Reshaping a minibinder against a DksA/TraR zinc finger protein

The surface this binder covers is helical, with exposed leucine, methionine and alanine side chains set among charged residues and glutamines. It belongs to a zinc finger DksA/TraR C4-type domain-containing protein from Burkholderiales, and the sequence shown may be one domain of it. All structures and binding effects here are computed predictions, with no laboratory measurement behind them.

Target sequence: MSATLHPDPGLLATGVVHVDELKARLLARARELMAQDAVLRERLASQQSVTTNTFVAGTEGACATEADDEVIALLRHEQDELRAVQDALTRLAEGTYGACLECDEPIGAMRLSVLPEAALCVGCQGMAEHRAGHQASR

Starting binder, 63 residues: MFYDEDWNASILRLYAIAIRQLESKEDREKERKLDEVVHRLETGGDRNPPSVFDAIIDILEEA

Predicted structure:
């Protein structure tokens, strides 16, 4: 049955949310993020080795430091995304996936199909972004 | 040695997800495989977080 949407009858009555497909997407994304994180950490270690080997670090440190800062920023971003993906996988395992963590209302099938790791409905997400620029975990 | 605390936290978080899902499905065979993967990390002295993470993902994909 290739065309049948597969909602769990008691868990996801929010339309056409396919839990098994969302789980697979979240797992694939987690694998991607961890692989990218490993590459960035290896790149950072290599850049730090080059900086140590050049004795002009006092005058050239700004260039090397800027390259390190870019990699560190990418690592931070990737870790934040990985955390959100893992939190969504936790909600799938707990049976609470699809409910907004702030107001407990449905996040919505459309939002989840675009952003499976979403923890907040659109309204609560907007409030969290205004409050601090950093989103509180759950 | 420059293992980031974030790597360990990510693996432990994924392990917790896997345990919860496998207990819910009563899949003892995959629970044993999960325990073997984590045991390998602890006893091998070869701390390779990406390979452990991938192994847990593989188990979750099969569940």
């Amino acid at each position: 049955m290739s065309a049948t949407l597969h909602p769990d009858p008691g868990l996801l009555a929010t339309g056409v949310v396919h839990v098994d497909e969302l789980k697979a997407r979240l797992l694939a994304r987690a694998r991607e993020l961890m692989a990218q994180d490993a590459v960035l950490r290896e790149r950072l270690a290599s850049q730090q080795s080059v900086t140590t080997n050049t004795f002009v670090a006092g005058t050239e440190g700004a260039c090397a430091t800027e390259a390190d800062d870019e990699v560190i920023a990418l690592l931070r971003h990737e870790q934040d995304e990985l955390r959100a993906v893992q939190d969504a996988l936790t909600r799938l395992a707990e049976g609470t996936y699809g409910a907004c963590l702030e107001c407990d209302e449905p996040i919505g099938a459309m939002r989840l199909s675009v952003l499976p790791e979403a923890a907040l409905c659109v309204g609560c997400q907007g409030m969290a972004e205004h409050r601090a620029g950093h989103q509180a975990s759950r | 040695m420059f293992y980031d605390e974030d790597w360990n936290a990510s693996i432990l978080r994924l392990y917790a997800i896997a345990i919860r899902q496998l207990e819910s499905k009563e899949d003892r065979e995959k629970e044993r495989k999960l325990d073997e993967v984590v045991h390998r990390l602890e006893t091998g002295g070869d701390r390779n977080p990406p390979s452990v993470f991938d192994a847990i993902i593989d188990i979750l994909e099969e569940a």

The binder meets the target through its first and third helices. Every change is made in the binder, and each trial is compared with the parent, the best design so far.

Trial 1. What happens with Ser10→Tyr, Arg13→Ile and Gln21→Arg, all in the first helix?

Result: Predicted affinity falls sharply. In the parent, Ser10 and Arg13 both hydrogen bond to target Gln86, while Gln21 only grazes target Lys23 and Ala93. The variant has no reliable pose, so crowding or lost polar bonds near Gln86 are only possible explanations.

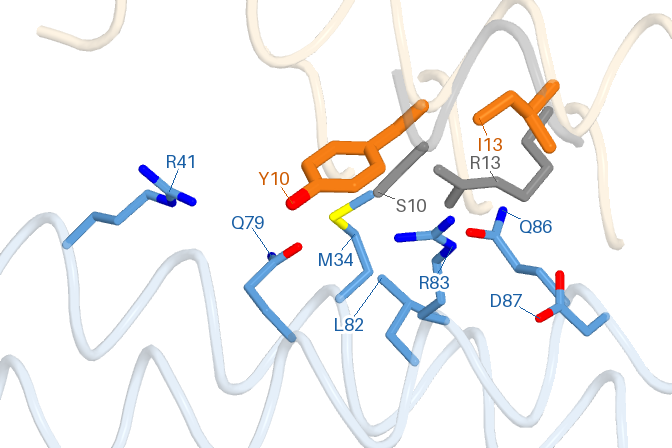
Ser10→Tyr and Arg13→Ile laid onto the parent's pose near target Gln79, Arg83 and Gln86, with old side chains gray, new ones orange and target residues blue. Dashes in these pictures mark polar contacts in a single prediction; only those that persist from model to model count as bonds in the text.

Trial 2. How does the binder respond to Trp7→Leu and Gln21→Glu?

Result: The variant scores above the parent and replaces it. Leu7 keeps the tryptophan's packing against target Met34 and Arg41 but gives up Asp37 and Ala38. Glu21 turns a glancing contact into a salt bridge with target Lys23. The new charge pair may help, as may the smaller side chain at position 7.

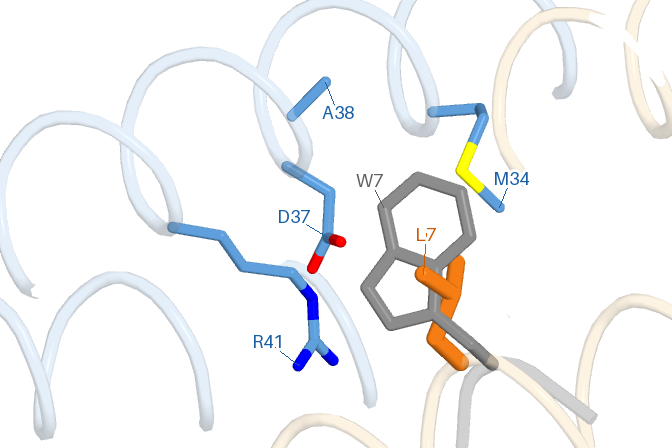
Trp7→Leu beside target Met34, Asp37, Ala38 and Arg41.

Trial 3. What comes of Leu7→Trp together with Ser10→Leu?

Result: Predicted affinity drops steeply. Trp7 regains target Ala38, and Leu10 packs against target Gln79 and Leu82. However, the serine's hydrogen bond to Gln79 disappears, as does the bond from binder Arg13 to target Gln86. Enlarging both of these neighbours may disturb the polar contacts around them.

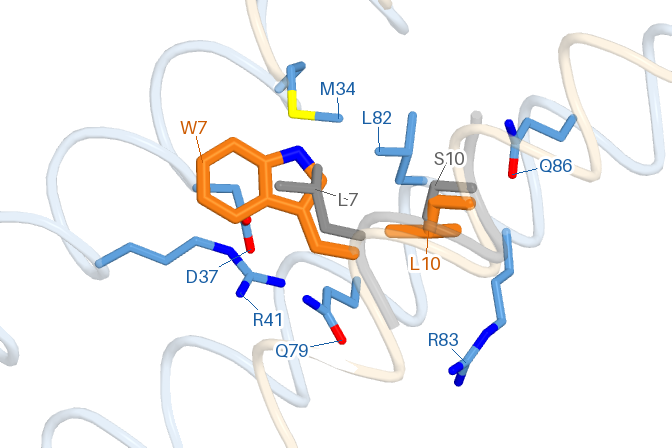
Leu7→Trp and Ser10→Leu near target Met34, Arg41, Gln79 and Leu82.

Trial 4. Where do Asp6→Asn and Ile17→Leu leave the design?

Result: It scores below the parent. Asn6 adds a hydrogen bond to target Gln79. But Ile17 lay against target Gln86, Leu89 and Thr90, whereas Leu17 reaches only Leu89, and binder Arg20 loses its packing on target Ala93. Isoleucine branches closer to the backbone than leucine, which may suit this patch better.

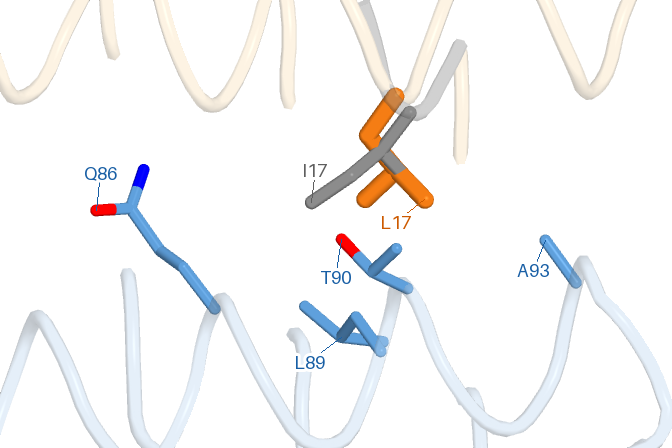
Ile17→Leu with target Gln86, Leu89, Thr90 and Ala93.

Trial 5. In the third helix, what is the effect of Pro50→Ile and Asp54→Phe?

Result: Predicted affinity rises, and both changes are carried forward. Ile50 covers target Met34 and Ala38, as the proline did. Phe54 trades a salt bridge with target Arg31 for packing against Arg31, Met34 and Ala35. Burying more of this largely nonpolar patch plausibly outweighs the lost charge pair, though Ile50 may also contribute.

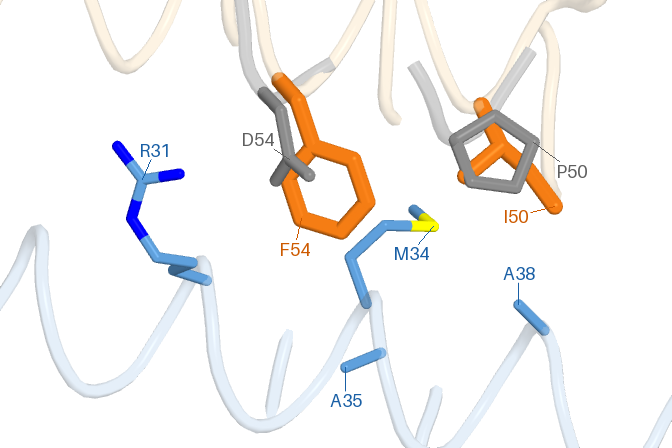
Asp54→Phe and Pro50→Ile against target Arg31, Met34, Ala35 and Ala38.

Trial 6. How do Ser10→Arg and Glu21→Ala fare?

Result: The variant scores far below the parent. The binder shifts on the target, and Arg10, no longer bonded to target Gln86, merely brushes Met34 and Ala35. Ala21 cannot keep the salt bridge to target Lys23, and binder Arg13 loses its contact with target Arg83 and its bond to Gln86. Either change could drive the shift.

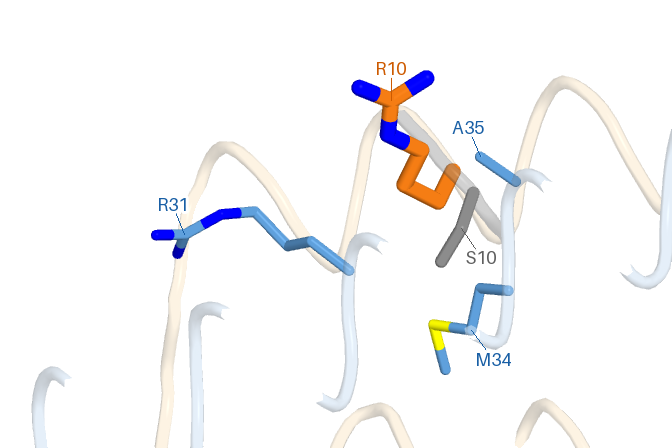
Ser10→Arg near target Arg31, Met34 and Ala35, with the old binder laid onto the new pose.

Trial 7. What follows from Met1→Ser, Arg13→Gln and Val37→Leu?

Result: Predicted affinity goes up, making this the new parent. Arg13 sat close to the like-charged target Arg83. Neutral Gln13 removes that repulsion and hydrogen bonds to target Asp87, Thr90 and the backbone of Gln86. It is the likeliest contributor, since neither Ser1, at the binder's tip, nor Leu37, in its second helix, holds a steady target contact.

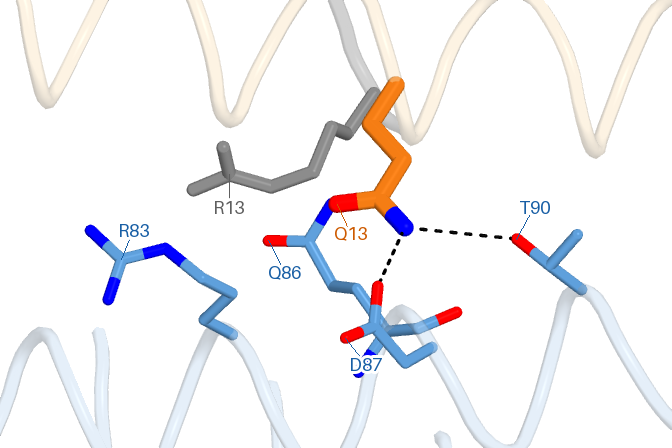
Arg13→Gln among target Arg83, Gln86, Asp87 and Thr90.

Trial 8. What do Asp6→Lys and Arg20→Trp do?

Result: Predicted affinity is essentially unchanged, and the parent stays. Lys6 rests on target Gln79 just as the aspartate did. Trp20 reproduces the arginine's packing on target Ala93 and Glu94 and its hydrogen bond to the Ala93 backbone. Very different side chains make the same contacts here.

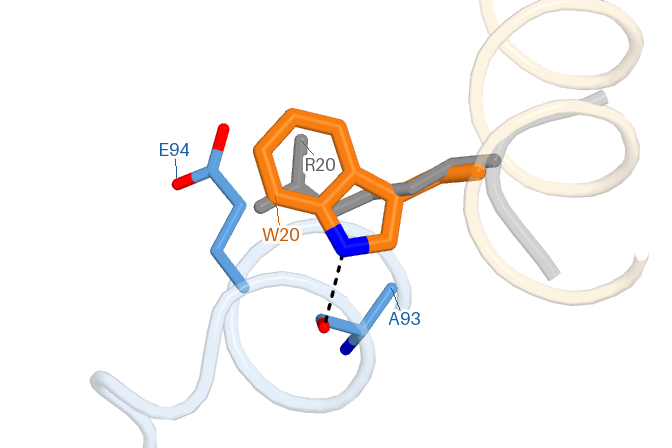
Arg20→Trp beside target Ala93 and Glu94.

Trial 9. And if the changes are Arg20→Tyr and Leu60→Glu?

Result: Predicted affinity falls a long way, and no dependable pose emerges. In the parent, Leu60 packs on target Leu27 and makes a backbone hydrogen bond with target Lys23. Since position 20 has just accepted an aromatic residue, putting a charge against Leu27 is the stronger suspect, though the two changes are not separated.

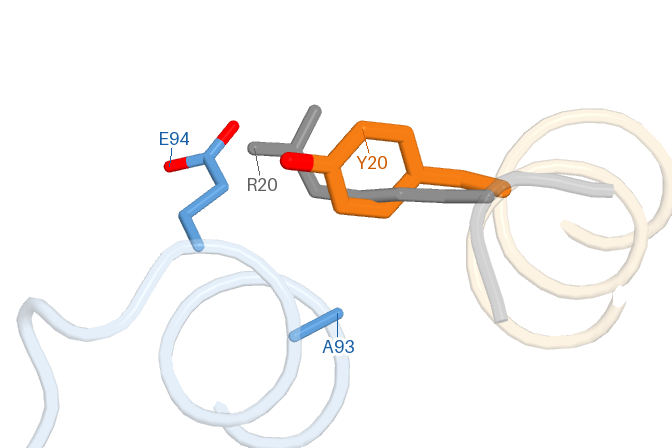
Arg20→Tyr laid onto the parent's pose beside target Ala93 and Glu94.

Trial 10. How does the design do with Tyr3→Leu, Asp6→Arg and Glu23→Arg?

Result: It scores above the parent, and all three changes are kept. Leu3 loses the tyrosine's packing on target Arg41 but retains the backbone hydrogen bond to it and the contact with target Leu75. Arg6 still lies on target Gln79, now bonding to its backbone and forming a salt bridge with target Asp80. Lys6 made neither link, so arginine's long reach and broad charged tip may matter. Binder Arg23 has no steady target contact.

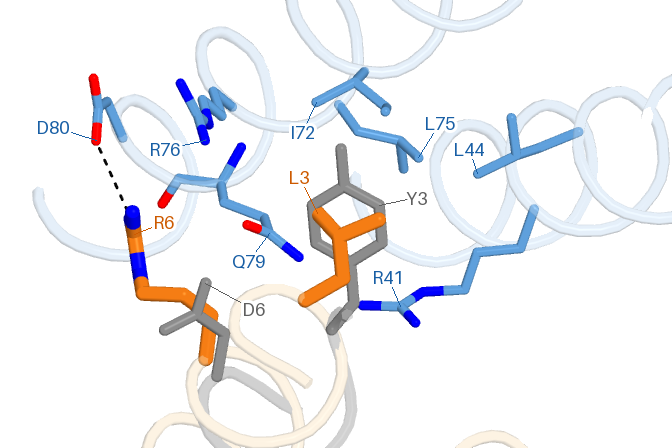
Tyr3→Leu and Asp6→Arg near target Arg41, Leu75, Gln79 and Asp80.

Trial 11. What difference do Arg20→Ile and Ile57→Leu make?

Result: The variant scores about level with the parent, which remains. Ile20 keeps target Ala93 but lets go of Glu94. Leu57 settles against target Ala30 and Arg31, which the isoleucine only skimmed, while binder Phe53 exchanges Ala30 for target Gln86. The gains and losses may cancel.

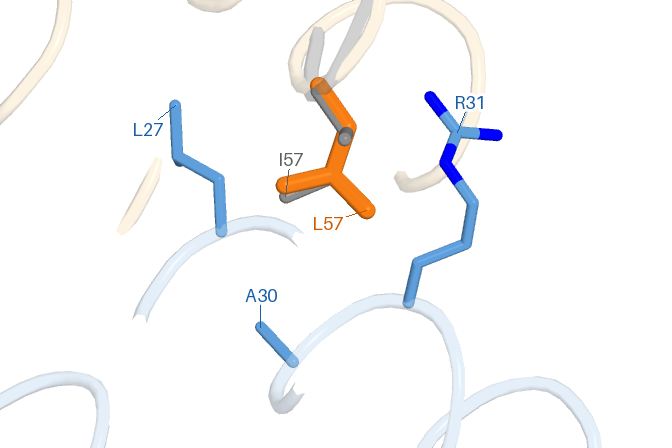
Ile57→Leu next to target Leu27, Ala30 and Arg31.

Trial 12. What if Ile57→Leu is paired with Phe53→Tyr?

Result: Predicted affinity holds steady, so neither is adopted. Leu57 packs as in the previous trial. Tyr53 keeps target Met34 and Leu82, leaves Ala30, and hydrogen bonds to target Gln86. Binder Gln13 also gains a bond to Gln86, but Ser10 loses one, so the glutamine seems mainly to swap partners.

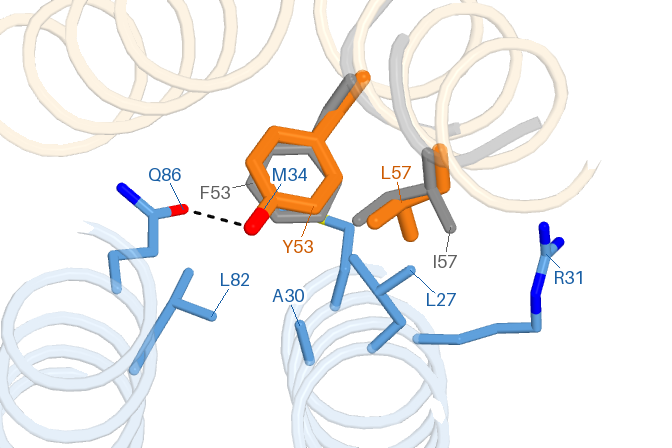
Phe53→Tyr and Ile57→Leu near target Ala30, Arg31, Met34, Leu82 and Gln86.

Trial 13. How does Phe53→Tyr behave alongside Ile11→Val?

Result: The design scores much the same as the parent and is set aside. Position 11 has no lasting target contact with either side chain. Tyr53 causes the same exchange around target Gln86, and binder Gln13 also loses its bond to target Thr90. The added hydroxyl appears to bring no net benefit.

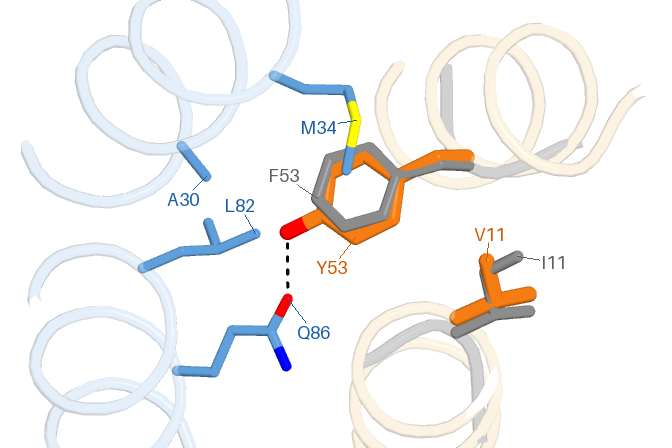
Phe53→Tyr and Ile11→Val, shown with target Ala30, Met34, Leu82 and Gln86.

Trial 14. What is the outcome of Arg20→Ile, Ser24→Lys and His39→Ala?

Result: Predicted affinity barely moves, and the parent stands. Ile20 again gives up target Glu94. Lys24 reaches the backbone of target Ala93 with a hydrogen bond the serine lacked, while position 39, in the second helix, stays clear of the target. A bond at the interface's edge may add little because water competes for it.

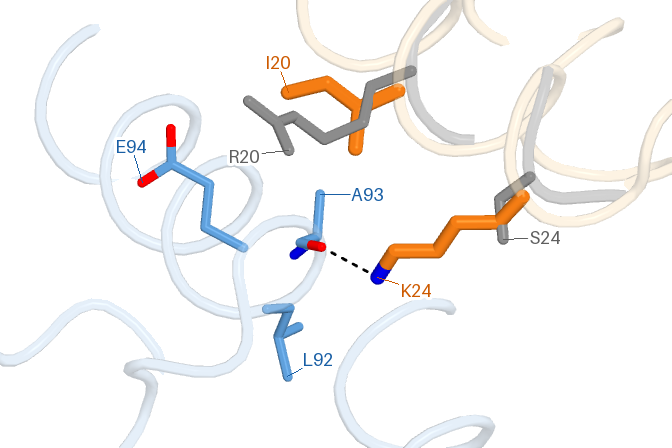
Arg20→Ile and Ser24→Lys near target Leu92, Ala93 and Glu94.

Trial 15. What happens when Arg20→Ile and Phe53→Tyr are combined?

Result: The pair scores far below the parent, with no trustworthy pose. Arg20 had packed on target Ala93 and Glu94, and Phe53 on target Ala30, Met34 and Leu82. Each change was tolerated in other company, and the contacts do not explain why they fare so poorly together.

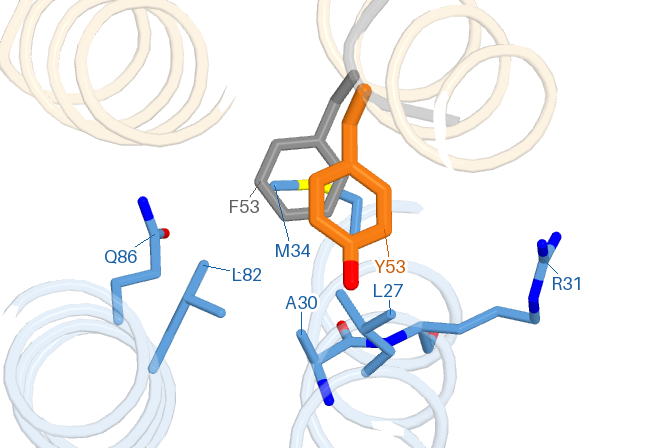
Phe53→Tyr laid onto the parent's pose near target Ala30, Met34, Leu82 and Gln86.

Trial 16. How does the binder take Leu3→Phe, Leu7→Gln and Ile57→Gly?

Result: Predicted affinity falls heavily, leaving the pose uncertain. Leu3 had covered target Leu75, and Leu7 target Met34 and Arg41. Polar glutamine may suit Met34 poorly, and glycine may loosen the third helix. Phe3 is a less obvious suspect, since earlier parents carried tyrosine there.

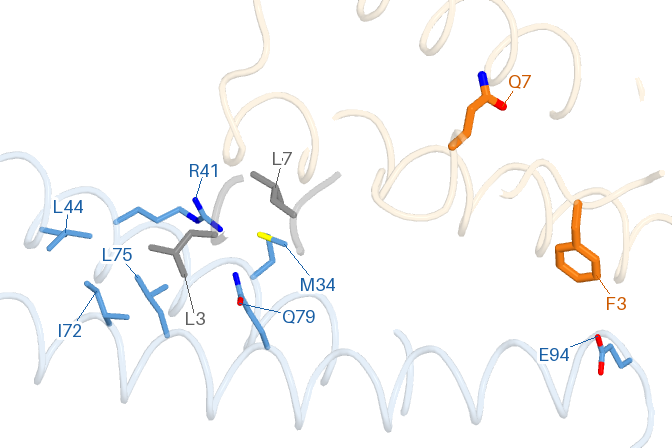
Leu3→Phe and Leu7→Gln laid onto the parent's pose near target Met34, Arg41 and Leu75.

Trial 17. Where do Arg6→Val, Ile57→Ala and Glu61→Phe lead?

Result: The variant scores far below the parent and cannot be placed with confidence. Valine cannot form Arg6's salt bridge with target Asp80, nor phenylalanine Glu61's with target Arg31. Those losses are a plausible cause, but shrinking Ile57 could also weaken the binder's own packing.

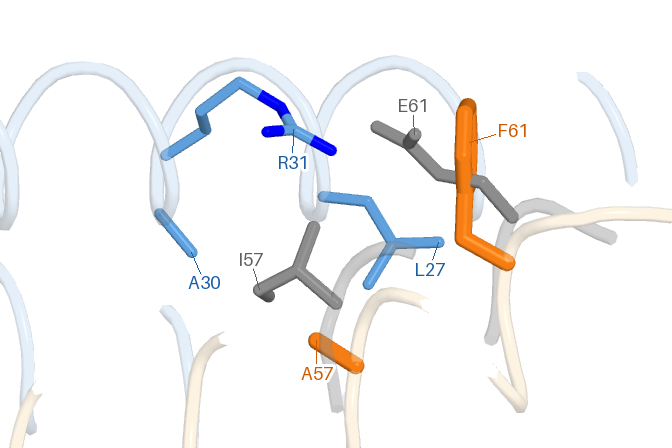
Glu61→Phe and Ile57→Ala laid onto the parent's pose beside target Leu27, Ala30 and Arg31.

Trial 18. What results from Ile17→Ser, Glu21→Asp and Ile57→Asp?

Result: Predicted affinity drops sharply, with no convincing pose. Serine would remove Ile17's nonpolar cover of target Leu89 and Thr90, and the shorter Asp21 may struggle to reach target Lys23. Asp57 would bring a charge near target Leu27 and Ala30. Any of these could contribute.

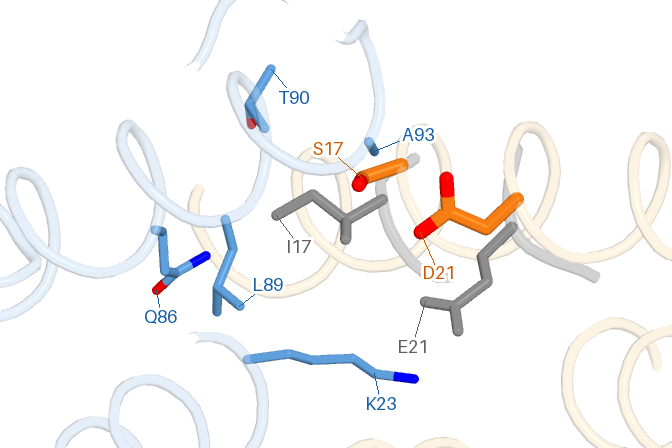
Ile17→Ser and Glu21→Asp laid onto the parent's pose near target Lys23, Gln86, Leu89 and Thr90.

The best design overall comes from trial 10. It scores far above the starting binder and has a confidently predicted interface. It carries Met1→Ser, Tyr3→Leu, Asp6→Arg, Trp7→Leu, Arg13→Gln, Gln21→Glu, Glu23→Arg, Val37→Leu, Pro50→Ile and Asp54→Phe.

Final binder: SFLDERLNASILQLYAIAIRELRSKEDREKERKLDELVHRLETGGDRNPISVFFAIIDILEEA

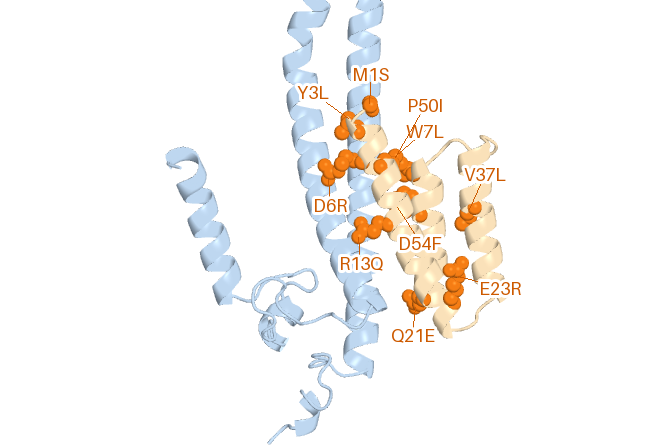
The whole final complex, with the target pale blue, the binder pale orange and side chains that differ from the start as orange spheres.

What does this target want from a binder? Because the changes came in groups, each preference is an inference. The predictions favor nonpolar cover around target Met34, supplied by binder Leu7, Ile50, Phe53 and Phe54, with further packing from Leu3 on target Leu75, Ile17 on target Leu89 and Thr90, and Leu60 on target Leu27. Beside target Gln86, they favor a small serine at binder position 10 and a neutral, hydrogen-bonding glutamine at 13. Complementary charges complete the modelled interface: binder Arg6 meets target Asp80, binder Asp4 target Arg41, binder Glu21 target Lys23, and binder Asp58 and Glu61 target Arg31.

The predictions disfavor larger residues at position 10, polar or charged replacements at 7, 17 and 60, and very small or acidic residues at 57, and they lean against a positive charge beside target Arg83. Position 20 accepts varied side chains in some designs, but isoleucine there combined with tyrosine at 53 is predicted to bind far more weakly.